User: The target is a nicotinamide-nucleotide amidase from bacteria, possibly one domain of it, and the binder is a 67-residue minibinder.
Target sequence: MSNATWEAGEVHVLAERLGELCRARGVTVTAAESCTGGGVANAITAVAGSSDYFETGYVTYANGAKTRLLGVPAPLIEDHGAVSREVVEAMVAGACRESGADLAVAVSGVAGPGGGSPDKPVGTVWLAWGSADGVLAERRHFPGDRRAVREQAVKAALAGLIRILEGDRAEALGDTR
Starting binder sequence: DKEKEKKEFRKLEKKAIKLAKEIKKKKKSPNDRMLLIYLLIAIRKFGPDDKKDLKKVIKLIRKIEKQ

This is the structural model for those sequences.
């Protein structure tokens, strides 16, 4: 695996854009990661000066860690599985609460080669973005092997943060901050 | 005086947050939901000196409701 692919390519461009937006909006961000294993935090921190808007990230790879570190209720994991809308939404809320960040992304999925099921085949990834006050979740299916699924999930996570902070509607509120 | 103004601001802030959350539950468009998420973040960053901006945000939330 080449670090140059993550830092020099499309991921690095997304991470730089995220940093520009965080600074422009005065917004801090965090990440709660499972299947990406720290890839979102790695992409963000590869940008020089990212400590201005990114203080911490969470790699809650095991289910128990999601509960202990992010306060995800154990019954949610039992009822819906870790790869679910309910769990990634709770991960966003927990990450915002524990970090104090304004905005979080959460990622939980089946990167493979094992762990898939008919309802959640390999490549299934749930993402959520938001704050303790409100969250949007999205289910994706990413093609390819474990590496490809994880890389695509990192790009999708960054893109969603950018979309929330970016766009004509946010510019329309420019003098409201 | 300052304590009365802060109390009035906090009441308006709570109203704005409640309104945004209720409308977000009703909206199914990802773009509308993303905008409401951003507005919730913006509201949290306002202080008592931002009452005018907070009122603008409330008007925008109500406009989104009517769409």
């Amino acid at each position: 695996m080449s670090n140059a692919t993550w830092e020099a390519g499309e991921v690095h461009v997304l991470a730089e854009r995220l940093g520009e937006l965080c600074r422009a909006r005065g917004v801090t961000v965090t990440a709660a990661e499972s299947c990406t294993g720290g890839g979102v935090a790695n992409a963000i921190t590869a940008v020089a000066g990212s400590s201005d808007y990114f203080e911490t990230g969470y790699v809650t790879y095991a289910n128990g860690a999601k509960t202990r570190l992010l306060g995800v209720p154990a019954p949610l994991i039992e009822d819906h599985g870790a790869v679910s809308r309910e769990v990634v939404e709770a991960m966003v809320a927990g990450a915002c609460r524990e970090s104090g960040a304004d905005l979080a992304v959460a990622v939980s999925g089946v990167a493979g080669p094992g762990g898939g099921s008919p309802d959640k085949p390999v490549g299934t990834v749930w993402l959520a973005w938001g704050s303790a006050d409100g969250v949007l979740a999205e289910r994706r299916h990413f093609p390819g092997d474990r590496r490809a699924v994880r890389e695509q999930a990192v790009k999708a996570a960054l893109a969603g943060l950018i979309r929330i902070l970016e766009g004509d509607r946010a510019e329309a509120l420019g003098d409201t901050r | 005086d300052k304590e009365k103004e802060k109390k009035e601001f906090r009441k308006l802030e709570k109203k704005a947050i409640k309104l945004a959350k209720e409308i977000k539950k009703k909206k199914k468009s990802p773009n509308d939901r993303m905008l409401l998420i951003y507005l919730l973040i913006a509201i949290r960053k306002f202080g008592p000196d931002d009452k005018k901006d907070l009122k603008k945000v409330i008007k925008l939330i109500r406009k989104i409701e009517k769409q």
What does the site offer?

Model: A mixed surface. The target's Leu103, Trp129, Val135, Leu136, Ile164 and Leu165 offer nonpolar contact, while Asp102 and Asp133 carry negative charge and Arg25, Arg163 and Arg177 positive charge. The binder covers it mostly with its second helix, helped by its first and, at the edge, its third. Every structure and every outcome discussed here is computed; nothing has been measured.

User: Start with Tyr38, in the middle of helix 2. What does arginine in place of Tyr38 do?

Model: Predicted binding is much weaker, so the starting design remains the baseline. Tyr38 packs against the target's Arg25, Leu165, Ala170 and Leu173. Arg38 instead hydrogen-bonds to the backbone of Arg163 and Ile164 and packs on Ile164 and Gly167, and the whole pose shifts. A likely reason is that a charged chain replaces an aromatic ring that suits this partly nonpolar patch.

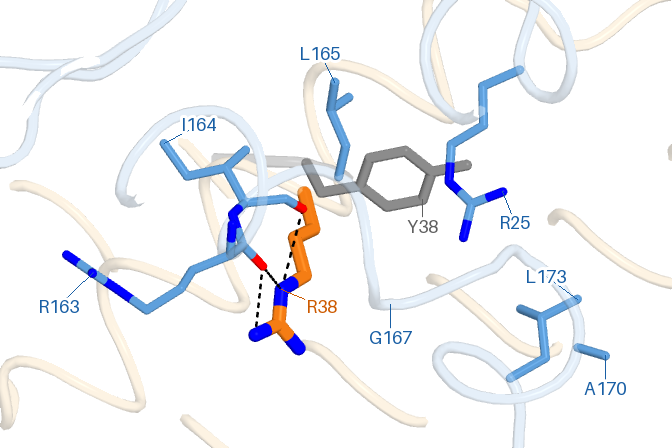
Arginine in place of Tyr38, with the old side chain gray, the new one orange and the target's Arg25, Arg163, Ile164, Leu165, Gly167, Ala170 and Leu173 blue. In every panel, a dashed line is a polar contact in that particular model; the text goes by what most predictions agree on, which may be fewer bonds.

User: Next is Lys24 on helix 1. What about phenylalanine in place of Lys24?

Model: This is a far better predicted binder, and it becomes the baseline. Lys24 packs on the target's Gly134 and hydrogen-bonds to the backbone of Val135. Phe24 gives up that hydrogen bond but packs on both residues. The gain probably reflects a nonpolar ring meeting a nonpolar stretch of strand.

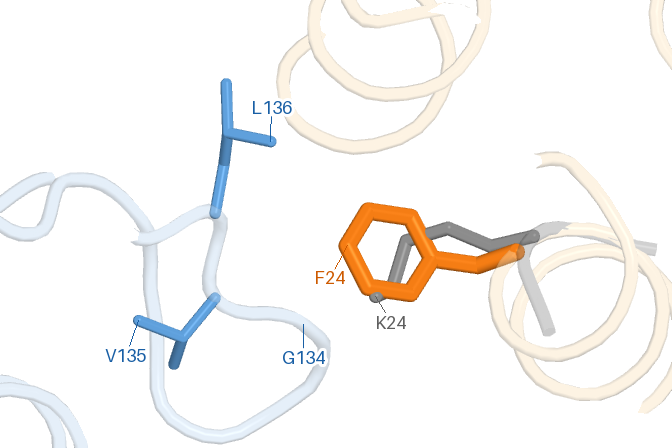
Phenylalanine in place of Lys24, shown with the target's Gly134, Val135 and Leu136.

User: With Phe24 in the baseline, consider Arg44, further along helix 2. What follows from glutamate in place of Arg44?

Model: The model makes this design less likely to bind, and the baseline stays. Arg44 forms a salt bridge with the target's Asp133. Glu44 puts a second negative charge close to that aspartate, so repulsion in place of attraction is the plausible cause.

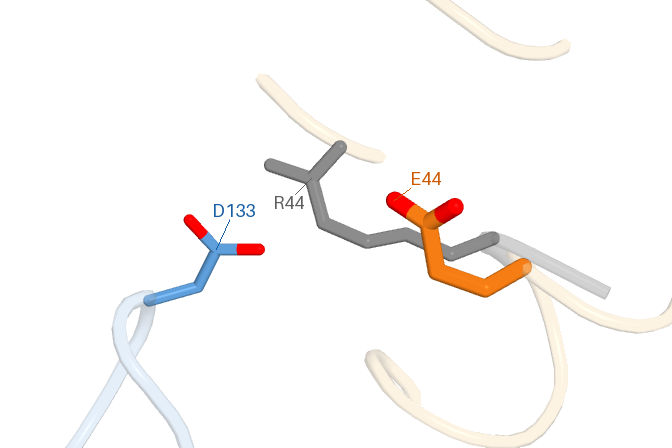
Glutamate in place of Arg44, shown with the target's Asp133.

User: The next step pairs two replacements: tyrosine in place of Ile37, on helix 2, and glutamate in place of Lys56, on helix 3. How does the pair fare?

Model: Much worse: affinity is expected to fall sharply, and the baseline is kept. Ile37 packs on the target's Gly130, Gly134 and Ile164, whereas Lys56 only grazes Thr176. With both changed, the model no longer places the binder reliably, so there are no new contacts to read. Tyrosine's extra bulk at position 37 may be the problem, but the pair does not prove it.

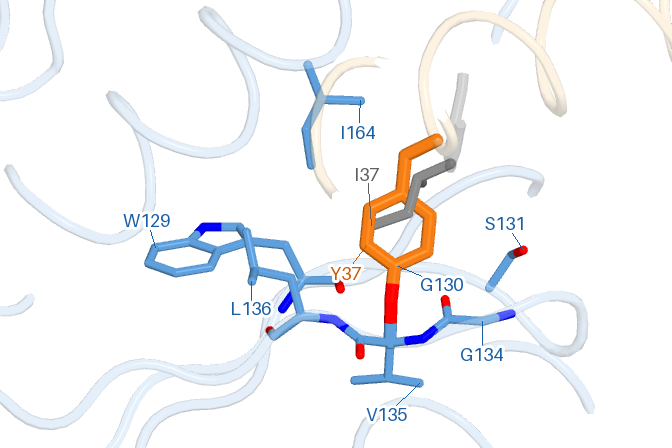
Tyrosine in place of Ile37, shown with the target's Trp129, Gly130, Ser131, Gly134, Val135, Leu136 and Ile164.

User: Now alanine in place of Leu40, on helix 2, together with lysine in place of Gln67, at the chain's end?

Model: Predicted binding is essentially unchanged, and the baseline stands. Leu40 packs on the target's Asp133, and the smaller Ala40 still does. Gln67 has only a marginal contact with Arg169, and Lys67 has no lasting one. Leucine's extra nonpolar surface perhaps earns little beside a charged aspartate.

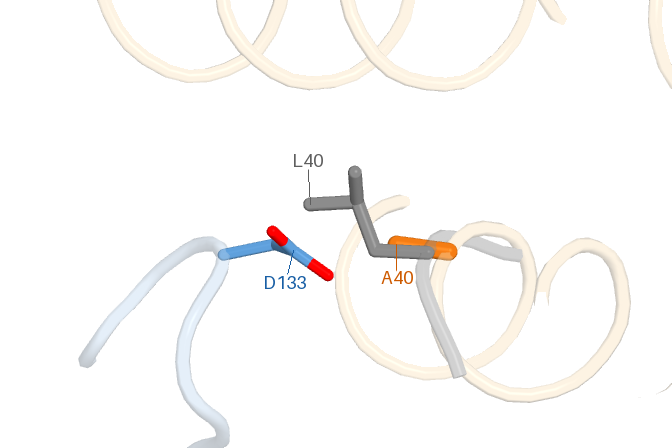
Alanine in place of Leu40, shown with the target's Asp133.

User: What if helix 2 takes two phenylalanines, one in place of Arg33 and one in place of Leu39?

Model: The model sees no real difference, so the baseline is retained. Arg33 and Phe33 both pack on the target's Leu136. Phe39 packs on Leu173, which Leu39 only brushes, but Ile37 loses its contact with Gly134 and Leu60 loses Arg169. Gains and losses may simply offset each other.

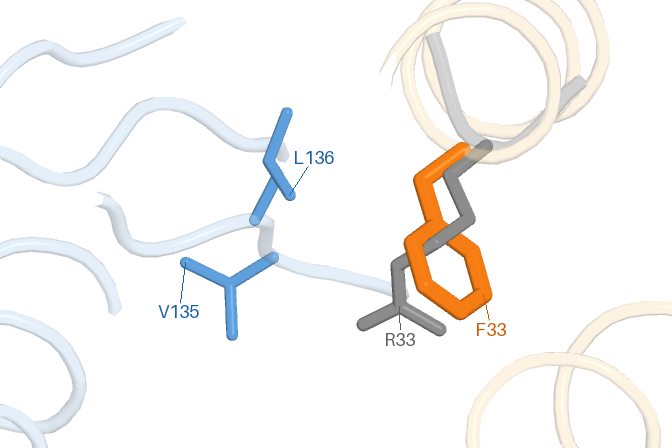
Phenylalanine in place of Arg33, shown with the target's Val135 and Leu136.

User: Back to position 37: aspartate in place of Ile37, alongside glutamate in place of Gln67?

Model: This is a far poorer predicted binder, and the baseline does not move. Ile37 sits against the target's Gly130, Gly134 and Ile164; Gln67 is at the margin, near Arg169. Again the model finds no dependable placement. A charge where isoleucine makes nonpolar contact is the likelier culprit, though the two replacements are not separated.

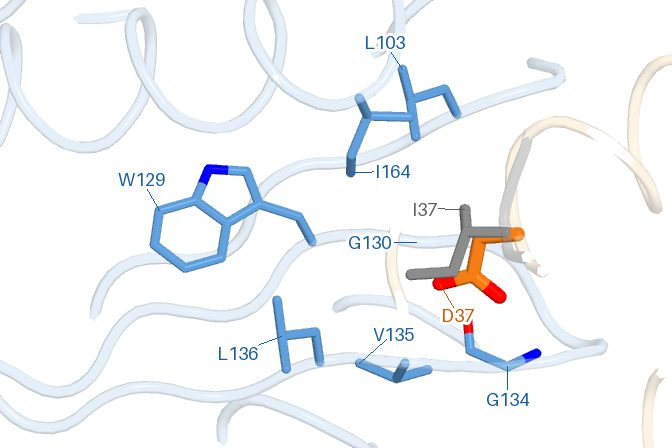
Aspartate in place of Ile37, laid onto the earlier design's pose, with the target's Leu103, Trp129, Gly130, Gly134, Val135, Leu136 and Ile164.

User: On helix 3, what does lysine in place of Leu60 change?

Model: Almost nothing in predicted binding, and the baseline carries on. Leu60 packs on the target's Arg169, while Lys60 has just a faint contact with Asp168. The leucine's contact appears to contribute little at this edge.

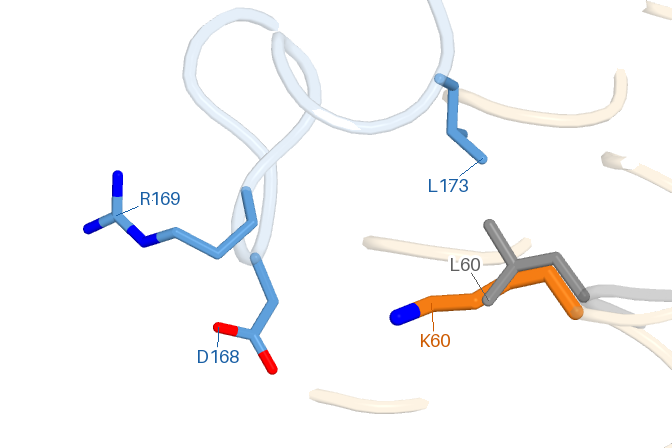
Lysine in place of Leu60, shown with the target's Asp168, Arg169 and Leu173.

User: Another pair: threonine in place of Tyr38 and glutamate in place of Phe46, in the loop after helix 2?

Model: The pair is expected to reduce affinity, so the baseline holds. Tyr38 packs on the target's Arg25, Leu165 and Ala170; Thr38 packs only on Ile164 and hydrogen-bonds to its backbone. Phe46 packs on Arg177, whereas Glu46 forms a salt bridge with Arg25. The pose shifts too. Losing the tyrosine ring may outweigh the new charge pair, but the effects cannot be divided.

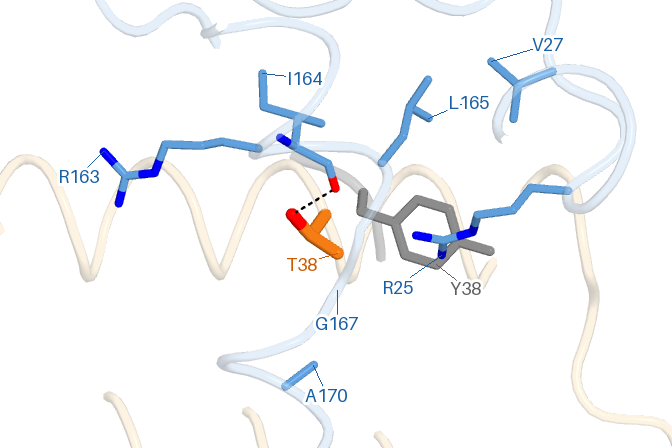
Threonine in place of Tyr38, shown with the target's Arg25, Val27, Arg163, Ile164, Leu165, Gly167 and Ala170.

User: And alanine in place of Asp32, near the start of helix 2?

Model: Predicted binding stays about level, and so does the baseline. Neither Asp32 nor Ala32 keeps a steady contact with the target, which fits the lack of effect.

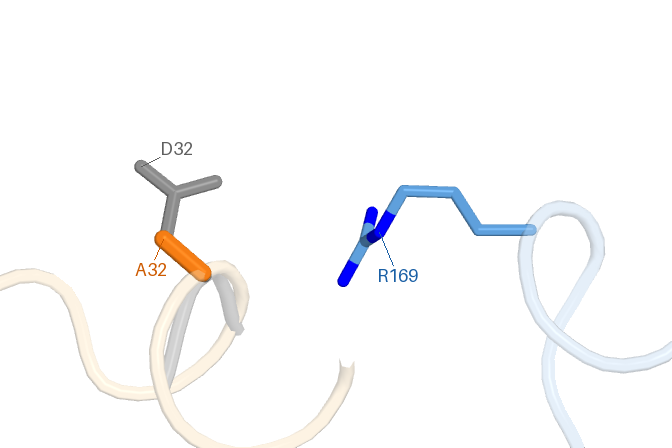
Alanine in place of Asp32, shown with the target's Arg169.

User: The next step changes two neighbors of the target's Asp133: glutamine in place of Lys21 and histidine in place of Leu40. What happens?

Model: By the model, binding becomes less likely, and the baseline is unchanged. Lys21 packs on Asp133 and forms a salt bridge with it; Gln21 keeps only a hydrogen bond. His40 packs on the same aspartate, as Leu40 does. Leu60 also loses Arg169. The contacts do not settle which replacement is responsible.

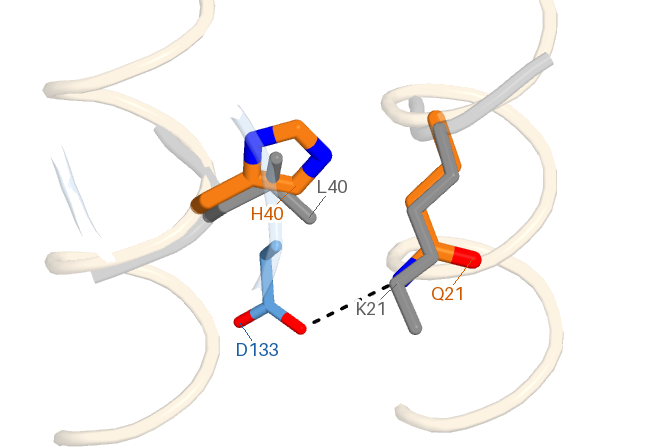
Glutamine in place of Lys21 and histidine in place of Leu40, shown with the target's Asp133.

User: What about methionine in place of Pro30, at the beginning of helix 2?

Model: No meaningful change is predicted, and the baseline remains. Pro30 only skims the target's Leu136, while Met30 packs on it. Asp32 also gains a salt bridge with Arg169, Ile37 reaches Leu136 and Ile41 reaches Ser131. Why these additions bring no predicted benefit is not evident from the contacts.

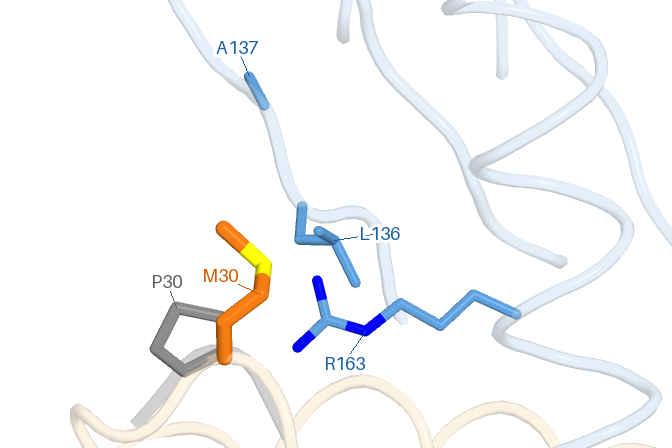
Methionine in place of Pro30, shown with the target's Leu136, Ala137 and Arg163.

User: Now lysine in place of Arg33 and phenylalanine in place of Leu40, both on helix 2?

Model: Predicted binding is stronger, and this design becomes the baseline. Lys33 packs on the target's Leu136 just as Arg33 does. Phe40 keeps Leu40's contact with Asp133 and adds Gly134, while Ile41 gains Ser131 and Leu60 loses Arg169. The larger ring's added contact is a reasonable explanation, but the two replacements arrive together and neither can claim the gain.

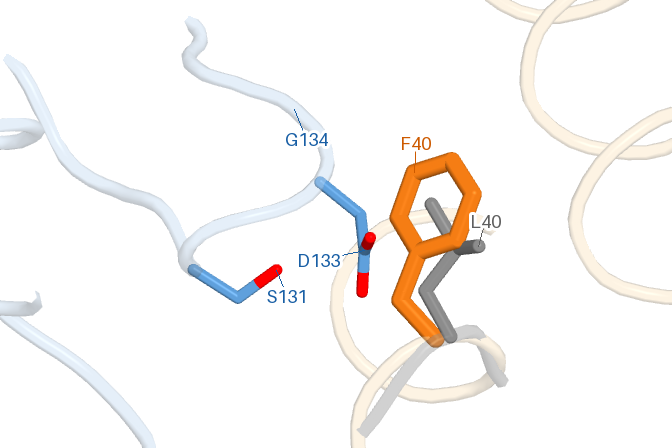
Phenylalanine in place of Leu40, shown with the target's Ser131, Asp133 and Gly134.

User: From that baseline, with Lys33 and Phe40 in place, try glutamate for Lys21 and leucine for Ala42. Does the pair matter?

Model: Not noticeably: the model ranks it level with the baseline, which stays. Lys21 has a salt bridge with the target's Asp133, and Glu21 instead sets like charge near it. Ala42 has no steady contact, and Leu42 lightly touches Leu173 and Thr176. A penalty at position 21 would be unsurprising, so the contacts leave this result unexplained.

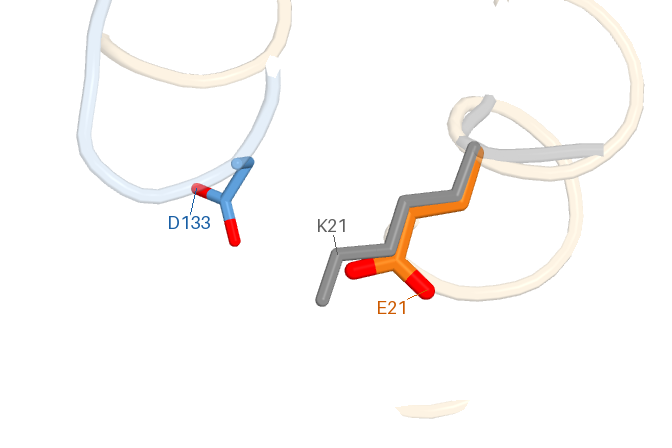
Glutamate in place of Lys21, shown with the target's Asp133.

User: What of glutamate in place of Pro30 and tyrosine in place of Phe40?

Model: Predicted binding is much weaker, and the baseline is kept. Glu30 packs on the target's Leu136 and forms a salt bridge with Arg163, but lies close to the like-charged Glu138. Tyr40 keeps Asp133 and loses Gly134, and Ile41 loses Ser131. Lost contact around position 40 may contribute, yet the pair hides each replacement's share.

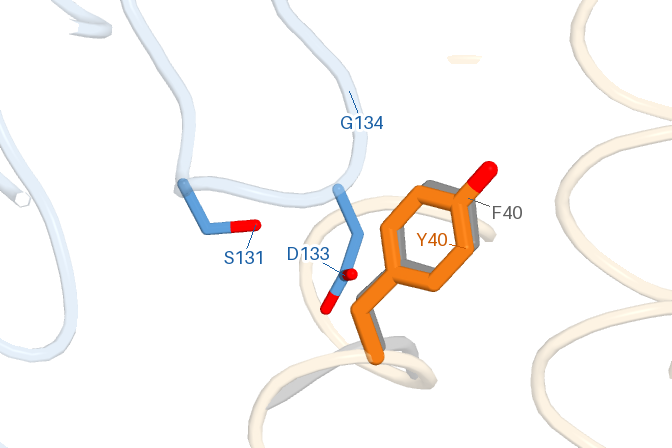
Tyrosine in place of Phe40, shown with the target's Ser131, Asp133 and Gly134.

User: And lysine in place of Leu35, on helix 2?

Model: The prediction barely moves, leaving the baseline as it is. Leu35 has no steady contact with the target, and Lys35 packs on Asp168. That new contact, probably peripheral, seems to add little.

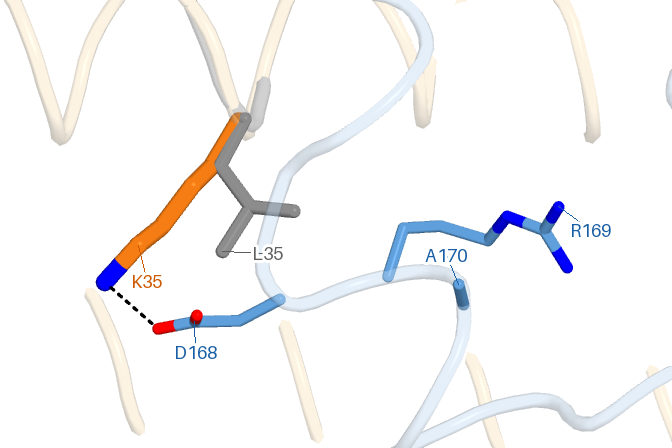
Lysine in place of Leu35, shown with the target's Asp168, Arg169 and Ala170.

User: Position 60 again, this time with phenylalanine in place of Leu60?

Model: Predicted affinity is about the same, and the baseline persists. Leu60 now has no steady contact, while Phe60 packs on the target's Glu171 and Ala172. Extra aromatic surface does not appear to pay at this edge.

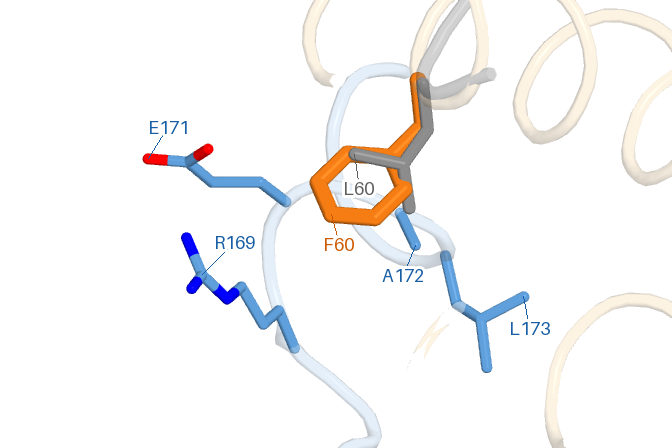
Phenylalanine in place of Leu60, shown with the target's Arg169, Glu171, Ala172 and Leu173.

User: What does valine in place of Ile37 do?

Model: It makes no clear difference to predicted binding, and the baseline stays. Ile37 and Val37 both pack on the target's Gly130 and Ile164. Valine is slightly smaller but equally nonpolar, which probably explains the tolerance.

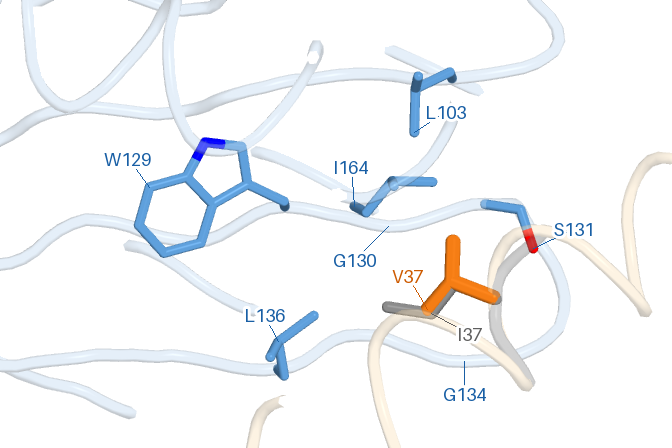
Valine in place of Ile37, shown with the target's Leu103, Trp129, Gly130, Ser131, Gly134, Leu136 and Ile164.

User: Which design ends up best, then?

Model: The one carrying Phe24, Lys33 and Phe40, which is a far better predicted binder than the starting design.
Final binder sequence: DKEKEKKEFRKLEKKAIKLAKEIFKKKKSPNDKMLLIYLFIAIRKFGPDDKKDLKKVIKLIRKIEKQ

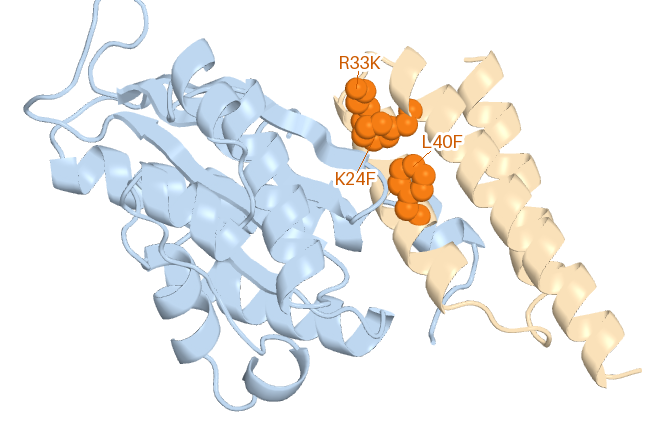
The whole final complex, with the target pale blue, the binder pale orange and the side chains that differ from the start as orange spheres.

User: What does this target want from a binder?

Model: The predictions favor a nonpolar center ringed by well-placed positive charge. Position 24 carries the clearest lesson: phenylalanine, tested alone, suits the target's Gly134 and Val135 far better than lysine. Position 37 favors a compact nonpolar side chain, isoleucine or valine; tyrosine and aspartate both coincide with collapse of the predicted pose, though each comes with a second replacement. Position 38 favors tyrosine's ring beside Arg25 and Leu165. Arginine alone is much worse there, and threonine is worse as part of a pair.

Position 40 seems to favor phenylalanine against Asp133 and Gly134, but its gain comes together with Lys33, so that lesson is tentative. At position 44, arginine answers the negative charge of Asp133, and glutamate should be avoided. Lys45 makes a similar charge pairing with Asp102, though no replacement tests it. Position 21 is less clear: lysine pairs with Asp133, yet glutamate there, alongside Leu42, costs nothing noticeable.

Positions 32, 35 and 60 tolerate change, so they offer room for other needs and little expected gain in affinity. What to avoid is charge or excess bulk at position 37, loss of the ring at position 38, and negative charge at position 44.